Designing a minibinder against CbpM, one substitution at a time

The target is the chaperone-modulator protein CbpM from Providencia, possibly one domain of it.

Target sequence: MEQFAPLTIVDFCVHTGLIEDELYEIVGLGIVQPIEMNNQWLFDEQSIIIVKRAVRLYHELEIDWPGIAMAINLLDQNEILRRENEILRLQLGRFID

Starting minibinder, the first baseline: MSREELLIRLIREAAEKILENFKKFYSRQLRKKERGESPPPPISEEEFEKMAEKIIEFFGVFKNKEEFRRFIEER

Structure prediction before any mutation:
Amino acid sequence: MEQFAPLTIVDFCVHTGLIEDELYEIVGLGIVQPIEMNNQWLFDEQSIIIVKRAVRLYHELEIDWPGIAMAINLLDQNEILRRENEILRLQLGRFID
Amino acid sequence: MSREELLIRLIREAAEKILENFKKFYSRQLRKKERGESPPPPISEEEFEKMAEKIIEFFGVFKNKEEFRRFIEER
């Protein structure tokens, strides 16, 4: 039996260290996407991973949540580009090292 | 495309994605309230206004709350 039952807002805030107002804001900014079920928000295990990263960035960068949303989007794009670059380099036979 | 042009494009795309998500989020909450079929959204009007003010200030793309509201109501 799975032990990853989706979390309610209260339980999710406890697991991630957010207060509820912060959670509402980062959902509105698109940092995390809740599951809407029976007129309530539920959060899965992936949401915990996403938000813990966001909270870490918030504390390290000391900028407000709109800036964190921007940073996350840019970091995600950078990772996509880095992976594509690595694949292209392997396809071109770059093997100097 | 120059490296600077690429960075500007990526920043613009990220900002647009964030604004579109907020537009969807706010519009969905408004539609639920207008239909009266569900409890009010978990977020008060005051909380929405605070979020809107942060977004307007951070992105610097709207003159005021009215212009932002028009963007939100646009389909």

Every structure here is computed rather than measured, and so is every effect on binding, judged from how well a structure prediction model rated the interface; whether any of these designs really binds is unknown.

Start with I18 in the binder's first helix. The baseline has no pose reliable enough to say what this residue touches. What happens with I18E, which swaps a greasy side chain for a negatively charged one?

Prediction: the substitution is damaging, and the baseline stays as it is. E18 has no trustworthy placement either, so contacts can't explain the result. All that can be said is that a charge replaces a nonpolar side chain.

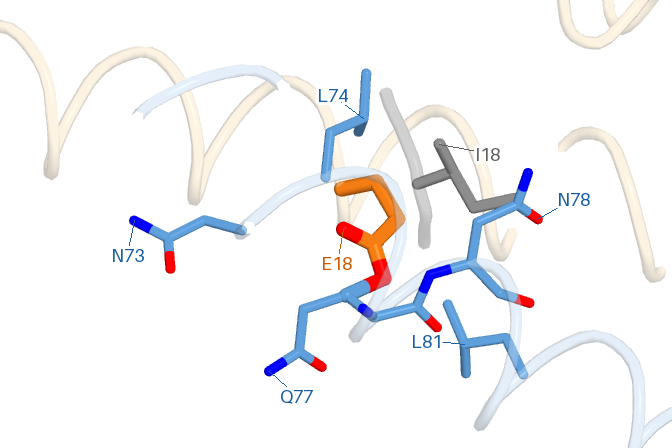
I18E in close-up, with the old binder laid onto the new pose: old side chain gray, new one orange, and target residues including N73, L74 and Q77 blue. Here and below, any dashes link polar atoms that lie close in one sampled model; only those that persist from model to model count as bonds in the text.

Now take E47, near the start of the binder's second helix. Its contacts in the baseline are equally unreadable. Does E47F, an acid replaced by a large aromatic ring, help or hurt?

Prediction: E47F is strongly advantageous and joins the baseline. F47 now has a readable position, packed against the target's Y24. A likely reason is that an aromatic ring suits an aromatic neighbor better than a charged carboxylate does.

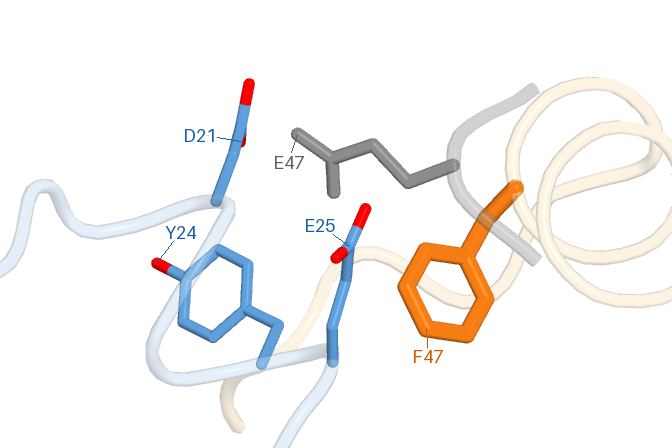
E47F in close-up, with the target's D21, Y24 and E25.

The next variant carries two substitutions, R28K and E37A. In the baseline, R28 in helix 1 forms a salt bridge with the target's E36, while E37, in the loop between the helices, makes slight contact with the target's N39. Can the binder afford both changes?

Prediction: the pair is damaging, so neither is kept. K28 holds the salt bridge, as its positive charge allows, but A37 has no steady contact. Elsewhere, the binder's N21 side chain gains a hydrogen bond to the backbone of the target's V27, and K54 packs against E25. The contacts don't clearly account for the loss, and the pair can't be separated.

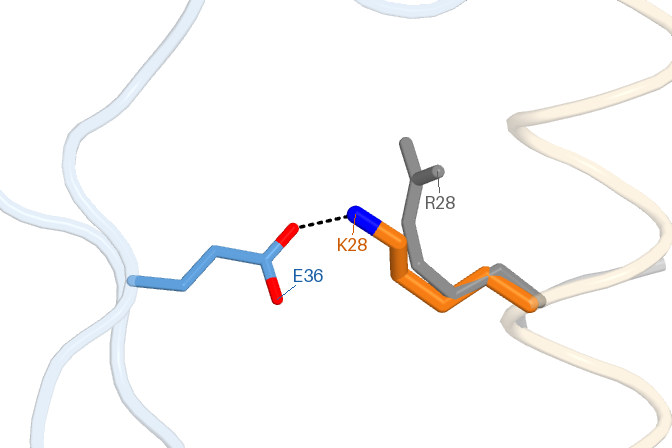
R28K in close-up, with the target's E36.

L10 sits early in helix 1, lightly touching the target's L74 and Q77. What does trimming it with L10A do?

Prediction: damaging, and L10 stays. A10 keeps only a light touch on L74, even though N21 again gains its hydrogen bond to V27's backbone. The smaller side chain probably offers too little nonpolar surface here.

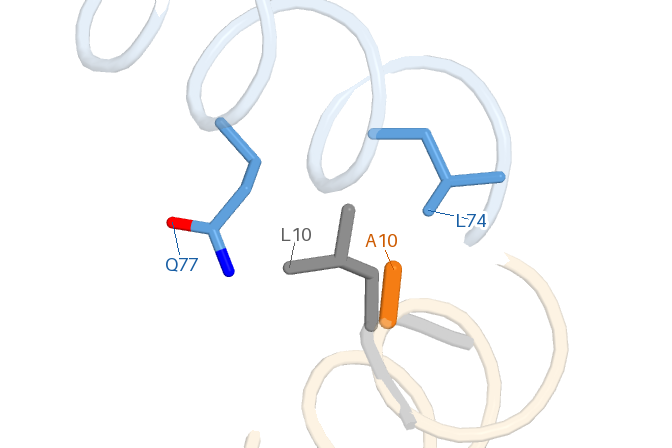
L10A in close-up, with the target's L74 and Q77.

Return to I18, which can now be placed: it packs against the target's A69 and M70. Would I18M, nonpolar but longer and more flexible, serve as well?

Prediction: this one is damaging too, and isoleucine remains. M18 keeps A69, gives up M70 and reaches L29. In helix 1, A14 gains a backbone hydrogen bond to N73 and packing on L74, and K17 packs on N73. In helix 2, I55 loses L29 and F58 loses P66. The different size and shape of methionine may be what shifts these neighbors.

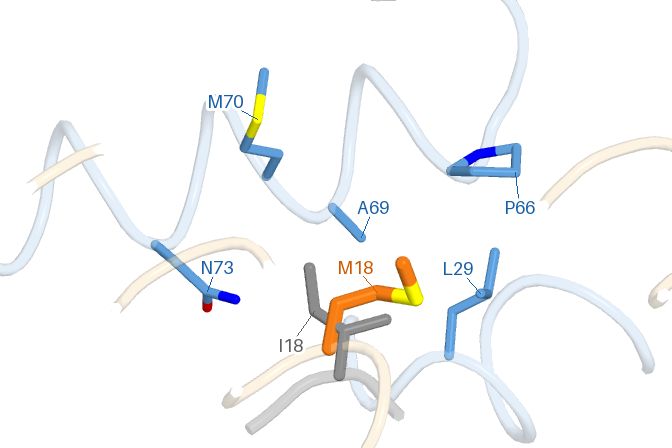
I18M in close-up, with the target's L29, P66, A69, M70 and N73.

The next variant puts arginine at two nonpolar positions: I11R in helix 1 and M51R in helix 2. I11 packs on the target's M70 and L74; M51 packs on E25 and L29. Will the new positive charges repay the lost greasy surface?

Prediction: together they are damaging, and both are dropped. R11 keeps M70 but loses L74. R51 forms salt bridges with the target's D21 and E25, yet no longer packs on L29. Charge pairing seems not to make up for the nonpolar contact given up, though the pair doesn't show which position matters more.

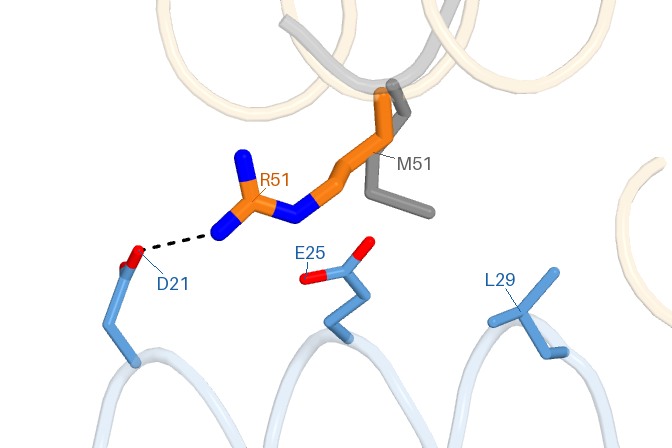
M51R in close-up, with the target's D21, E25 and L29.

Consider S27Q, late in helix 1, together with P42G in the loop. Neither S27 nor P42 has a steady contact with the target. Can changing two such bystanders matter?

Prediction: the pair is advantageous, and both substitutions enter the baseline. Q27 still makes no steady contact, and G42 only grazes the target's Y24, while neighboring P41 loses its packing on Y24 and W41. Direct contacts therefore don't explain the gain. Glycine may give the loop more freedom to settle, but nothing here isolates its effect from that of Q27.

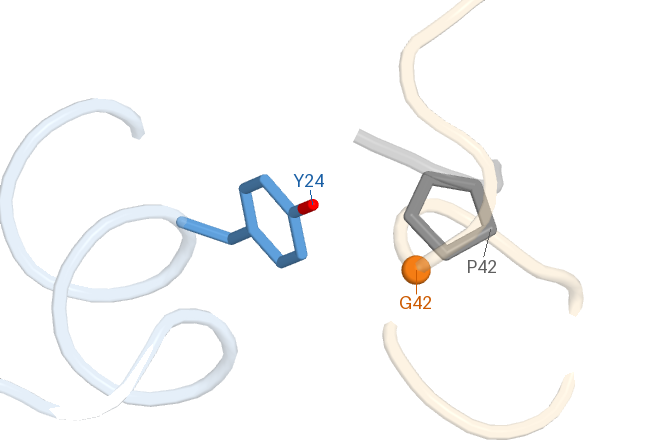
P42G in close-up, with the target's Y24.

Two more helix 1 positions change at once in K17E and F25H. K17 brushes the target's N73, and F25 packs on V27, G28 and W41. How does the interface cope with a reversed charge and a smaller, more polar ring?

Prediction: severely damaging, and the baseline is unchanged. Neither new residue can be placed with confidence. Losing the large nonpolar ring of F25 is a plausible cause, since it covers more of the target than K17 does, but K17E can't be cleared of blame.

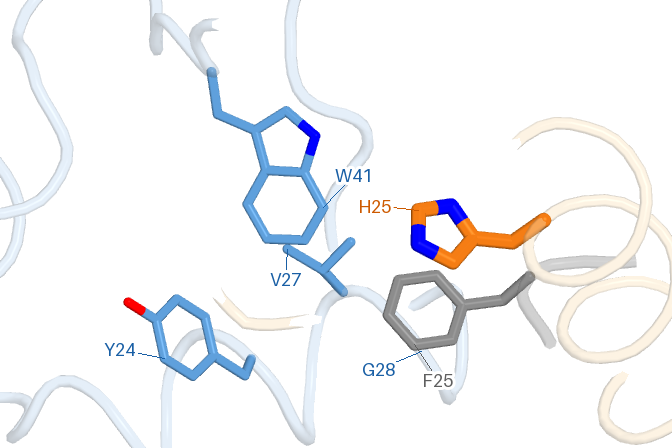
F25H in close-up, with the target's Y24, V27, G28 and W41.

The loop and helix 2 come next, with P40K and K50R. P40 packs on the target's I9, Y24 and W41; K50 forms a salt bridge with E25. What follows when a proline becomes lysine and a lysine becomes arginine?

Prediction: an advantageous pair, and both changes are carried forward. K40 keeps all three packing contacts and adds a side-chain hydrogen bond to the backbone of the target's N39. R50 keeps the salt bridge with E25. The added hydrogen bond is a reasonable candidate for the gain, but the two changes are never tested apart.

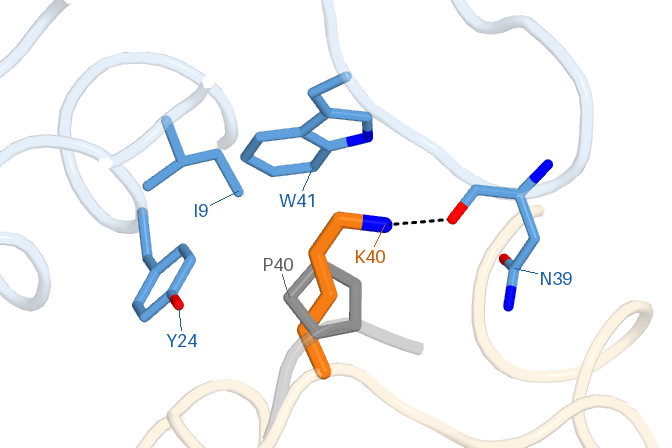
P40K in close-up, with the target's I9, Y24, N39 and W41.

F58, in helix 2, packs on the target's P66, G67 and M70. Is F58A, which removes the entire ring, too much to lose?

Prediction: the substitution is tolerated, with almost no change, so the baseline keeps F58. A58 only grazes P66, but the neighboring F59 now packs there. That replacement contact may offset part of the loss.

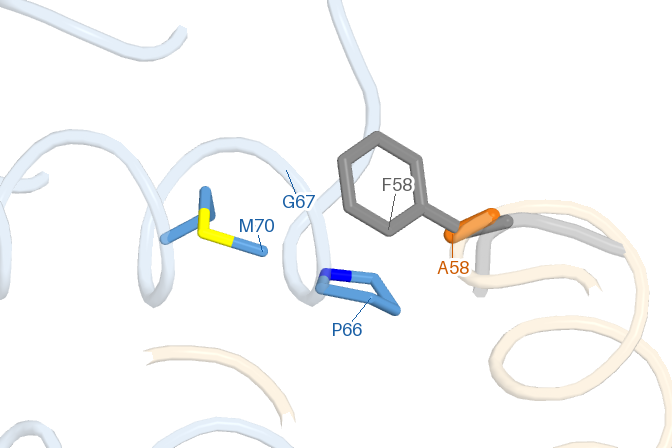
F58A in close-up, with the target's P66, G67 and M70.

What if the same F58A is joined by L10A? In the current baseline, L10 still touches L74 and Q77 lightly, and F58 still packs on P66, G67 and M70.

Prediction: the double variant is tolerated as well, and neither change is adopted. A10 touches L74 lightly, A58 grazes P66, A14 gains packing on L74, and F59 again packs on P66. These nonpolar gains may balance the trimming. L10A alone was predicted to be damaging, but in an earlier baseline, so its cost may depend on its surroundings.

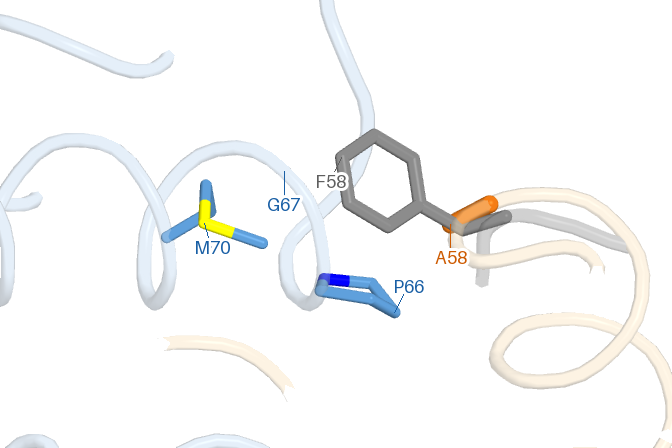
F58A in close-up, from the variant that also carries L10A, with the target's P66, G67 and M70.

L10A returns, this time with A15Q, also in helix 1. L10 has its light contacts with L74 and Q77, and A15 lightly touches the target's M70. Does a longer, polar side chain at position 15 fit?

Prediction: this combination is damaging, and it goes no further. A10 and Q15 keep the light contacts of the residues they replace, but I11 loses L74 and A14 loses M70. Polar bulk at position 15 may disturb its nonpolar neighbors, though L10A could share the fault.

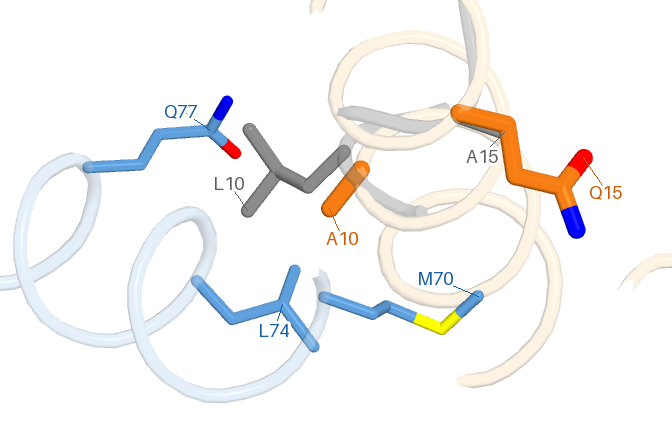
L10A and A15Q in close-up, with the target's M70, L74 and Q77.

Suppose position 15 receives a nonpolar side chain instead, through A15I, while helix 2 takes I55L. A15 touches M70 lightly, and I55 packs on the target's L29. Is more grease better?

Prediction: no, the pair is damaging, and the baseline holds. I15 does pack on M70, but I11 and A14 both lose that residue. L55 moves from L29 to P66, and K40 loses Y24. New contacts appear too: R50 forms a salt bridge with D21, K54 packs on E25, and F59 packs on P66. Added bulk at position 15 may crowd out its neighbors, but I55L is an equally open suspect.

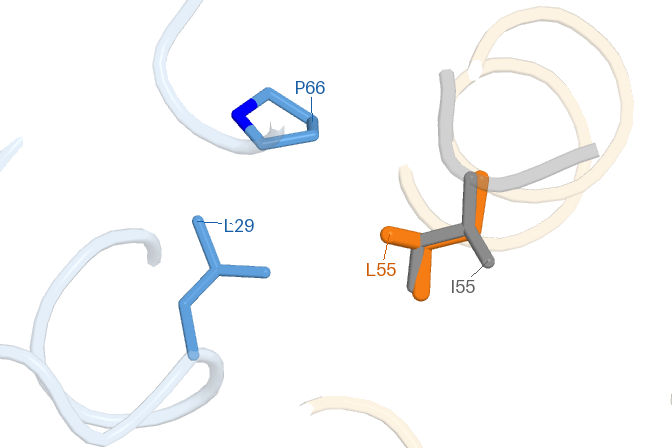
I55L in close-up, with the target's L29 and P66.

E57, in helix 2, has no steady contact with the target. Does reversing its charge with E57K register at all?

Prediction: it is tolerated, with no meaningful change, and E57 stays. K57 makes no steady contact either, which fits a position where the target hardly senses the side chain.

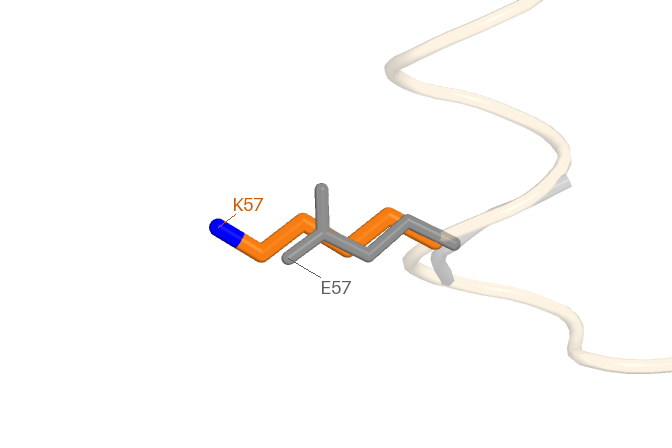
E57K in close-up; no target residue is close enough to be drawn.

The loop residue E37 lightly touches the target's N39. Could E37I, trading charge for nonpolar bulk, make more of that spot?

Prediction: tolerated, and about level with the baseline, which keeps E37. I37 packs more fully on N39, yet this brings no clear benefit, perhaps because asparagine is a polar partner for a greasy side chain.

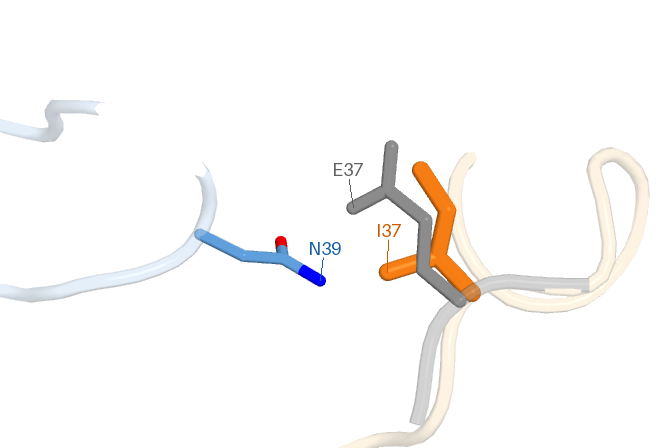
E37I in close-up, with the target's N39.

Now A14V in helix 1 is paired with F47E in helix 2. A14 packs on the target's M70 and N73; F47 packs on Y24 and E25. What does a slightly larger side chain in one helix do alongside an acid in the other?

Prediction: the pair is severely damaging and is rejected. V14 keeps its contacts and adds L74, L10 packs on L74, K17 hydrogen-bonds to N73, and P41 packs on N39. Against that, I11 loses L74, K40 loses I9, and S38 loses its backbone hydrogen bond to N39. E47 sits near the target's D21, so like charges probably repel. This agrees with the large predicted gain when E47 first became F47, but the share due to A14V is unknown.

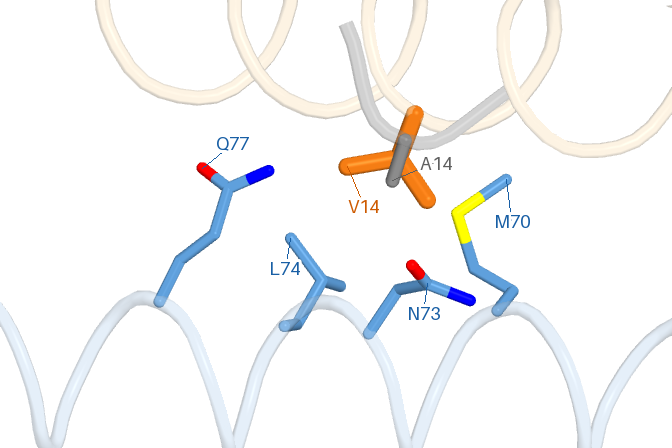
A14V in close-up, with the target's M70, N73, L74 and Q77.

Finally, F22Y and F47Y add a hydroxyl to two aromatic rings. F22, in helix 1, packs on the target's G28 and shares a backbone-to-backbone hydrogen bond with it; F47 packs on Y24 and E25. Is a slightly more polar ring just as good?

Prediction: the two together are damaging, and both phenylalanines stay. Y22 still packs on G28 but loses the backbone hydrogen bond. Y47 keeps its packing and gains a side-chain hydrogen bond to the backbone of Y24. The extra polarity may suit one or both places poorly, but the pair doesn't say which.

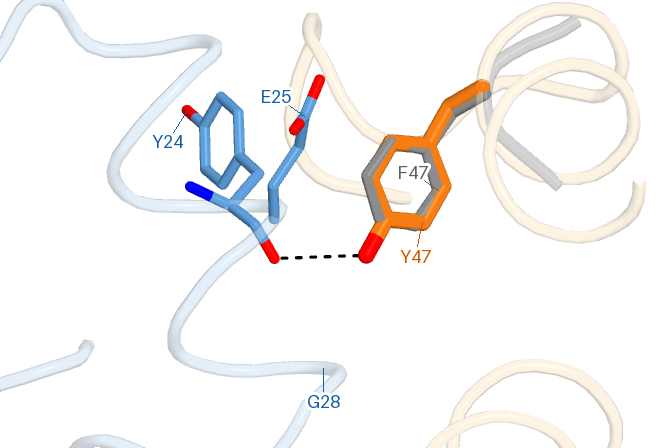
F47Y in close-up, with the target's Y24, E25 and G28.

The overall best is therefore the baseline carrying S27Q, P40K, P42G, E47F and K50R, predicted to be strongly advantageous over the starting design.

Best design: MSREELLIRLIREAAEKILENFKKFYQRQLRKKERGESPKPGISEEFFERMAEKIIEFFGVFKNKEEFRRFIEER

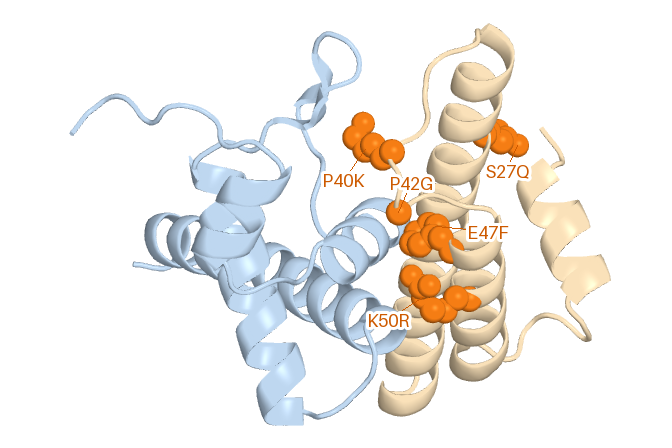
The whole complex, target pale blue and binder pale orange, with the side chains that differ from the start shown as orange spheres.

What does this target want from a binder? The predictions favor a nonpolar face on helix 1, where I11, A14 and I18 meet the target's A69, M70, N73 and L74, and F22 and F25 cover V27, G28 and W41. I18 is the best supported of these, since both glutamate and methionine are predicted to be damaging there. At position 15, small alanine looks preferable, though both larger choices were tested alongside other changes.

On helix 2, position 47 calls for an aromatic ring against Y24, with phenylalanine favored over glutamate; tyrosine is less certain, having been tested only with F22Y. M51 and I55 add nonpolar contact with L29. F58 packs well but appears replaceable while F59 is nearby.

Positive side chains suit the target's acids: K32 pairs with E36, R50 with E25, and K54 with E25 and D64. In the loop, K40 combines packing with a hydrogen bond. The predictions advise against placing an acid near D21, and give little reason to trade nonpolar contacts for charge at I11 and M51, although those two were changed only together. Positions 37 and 57 appear more forgiving.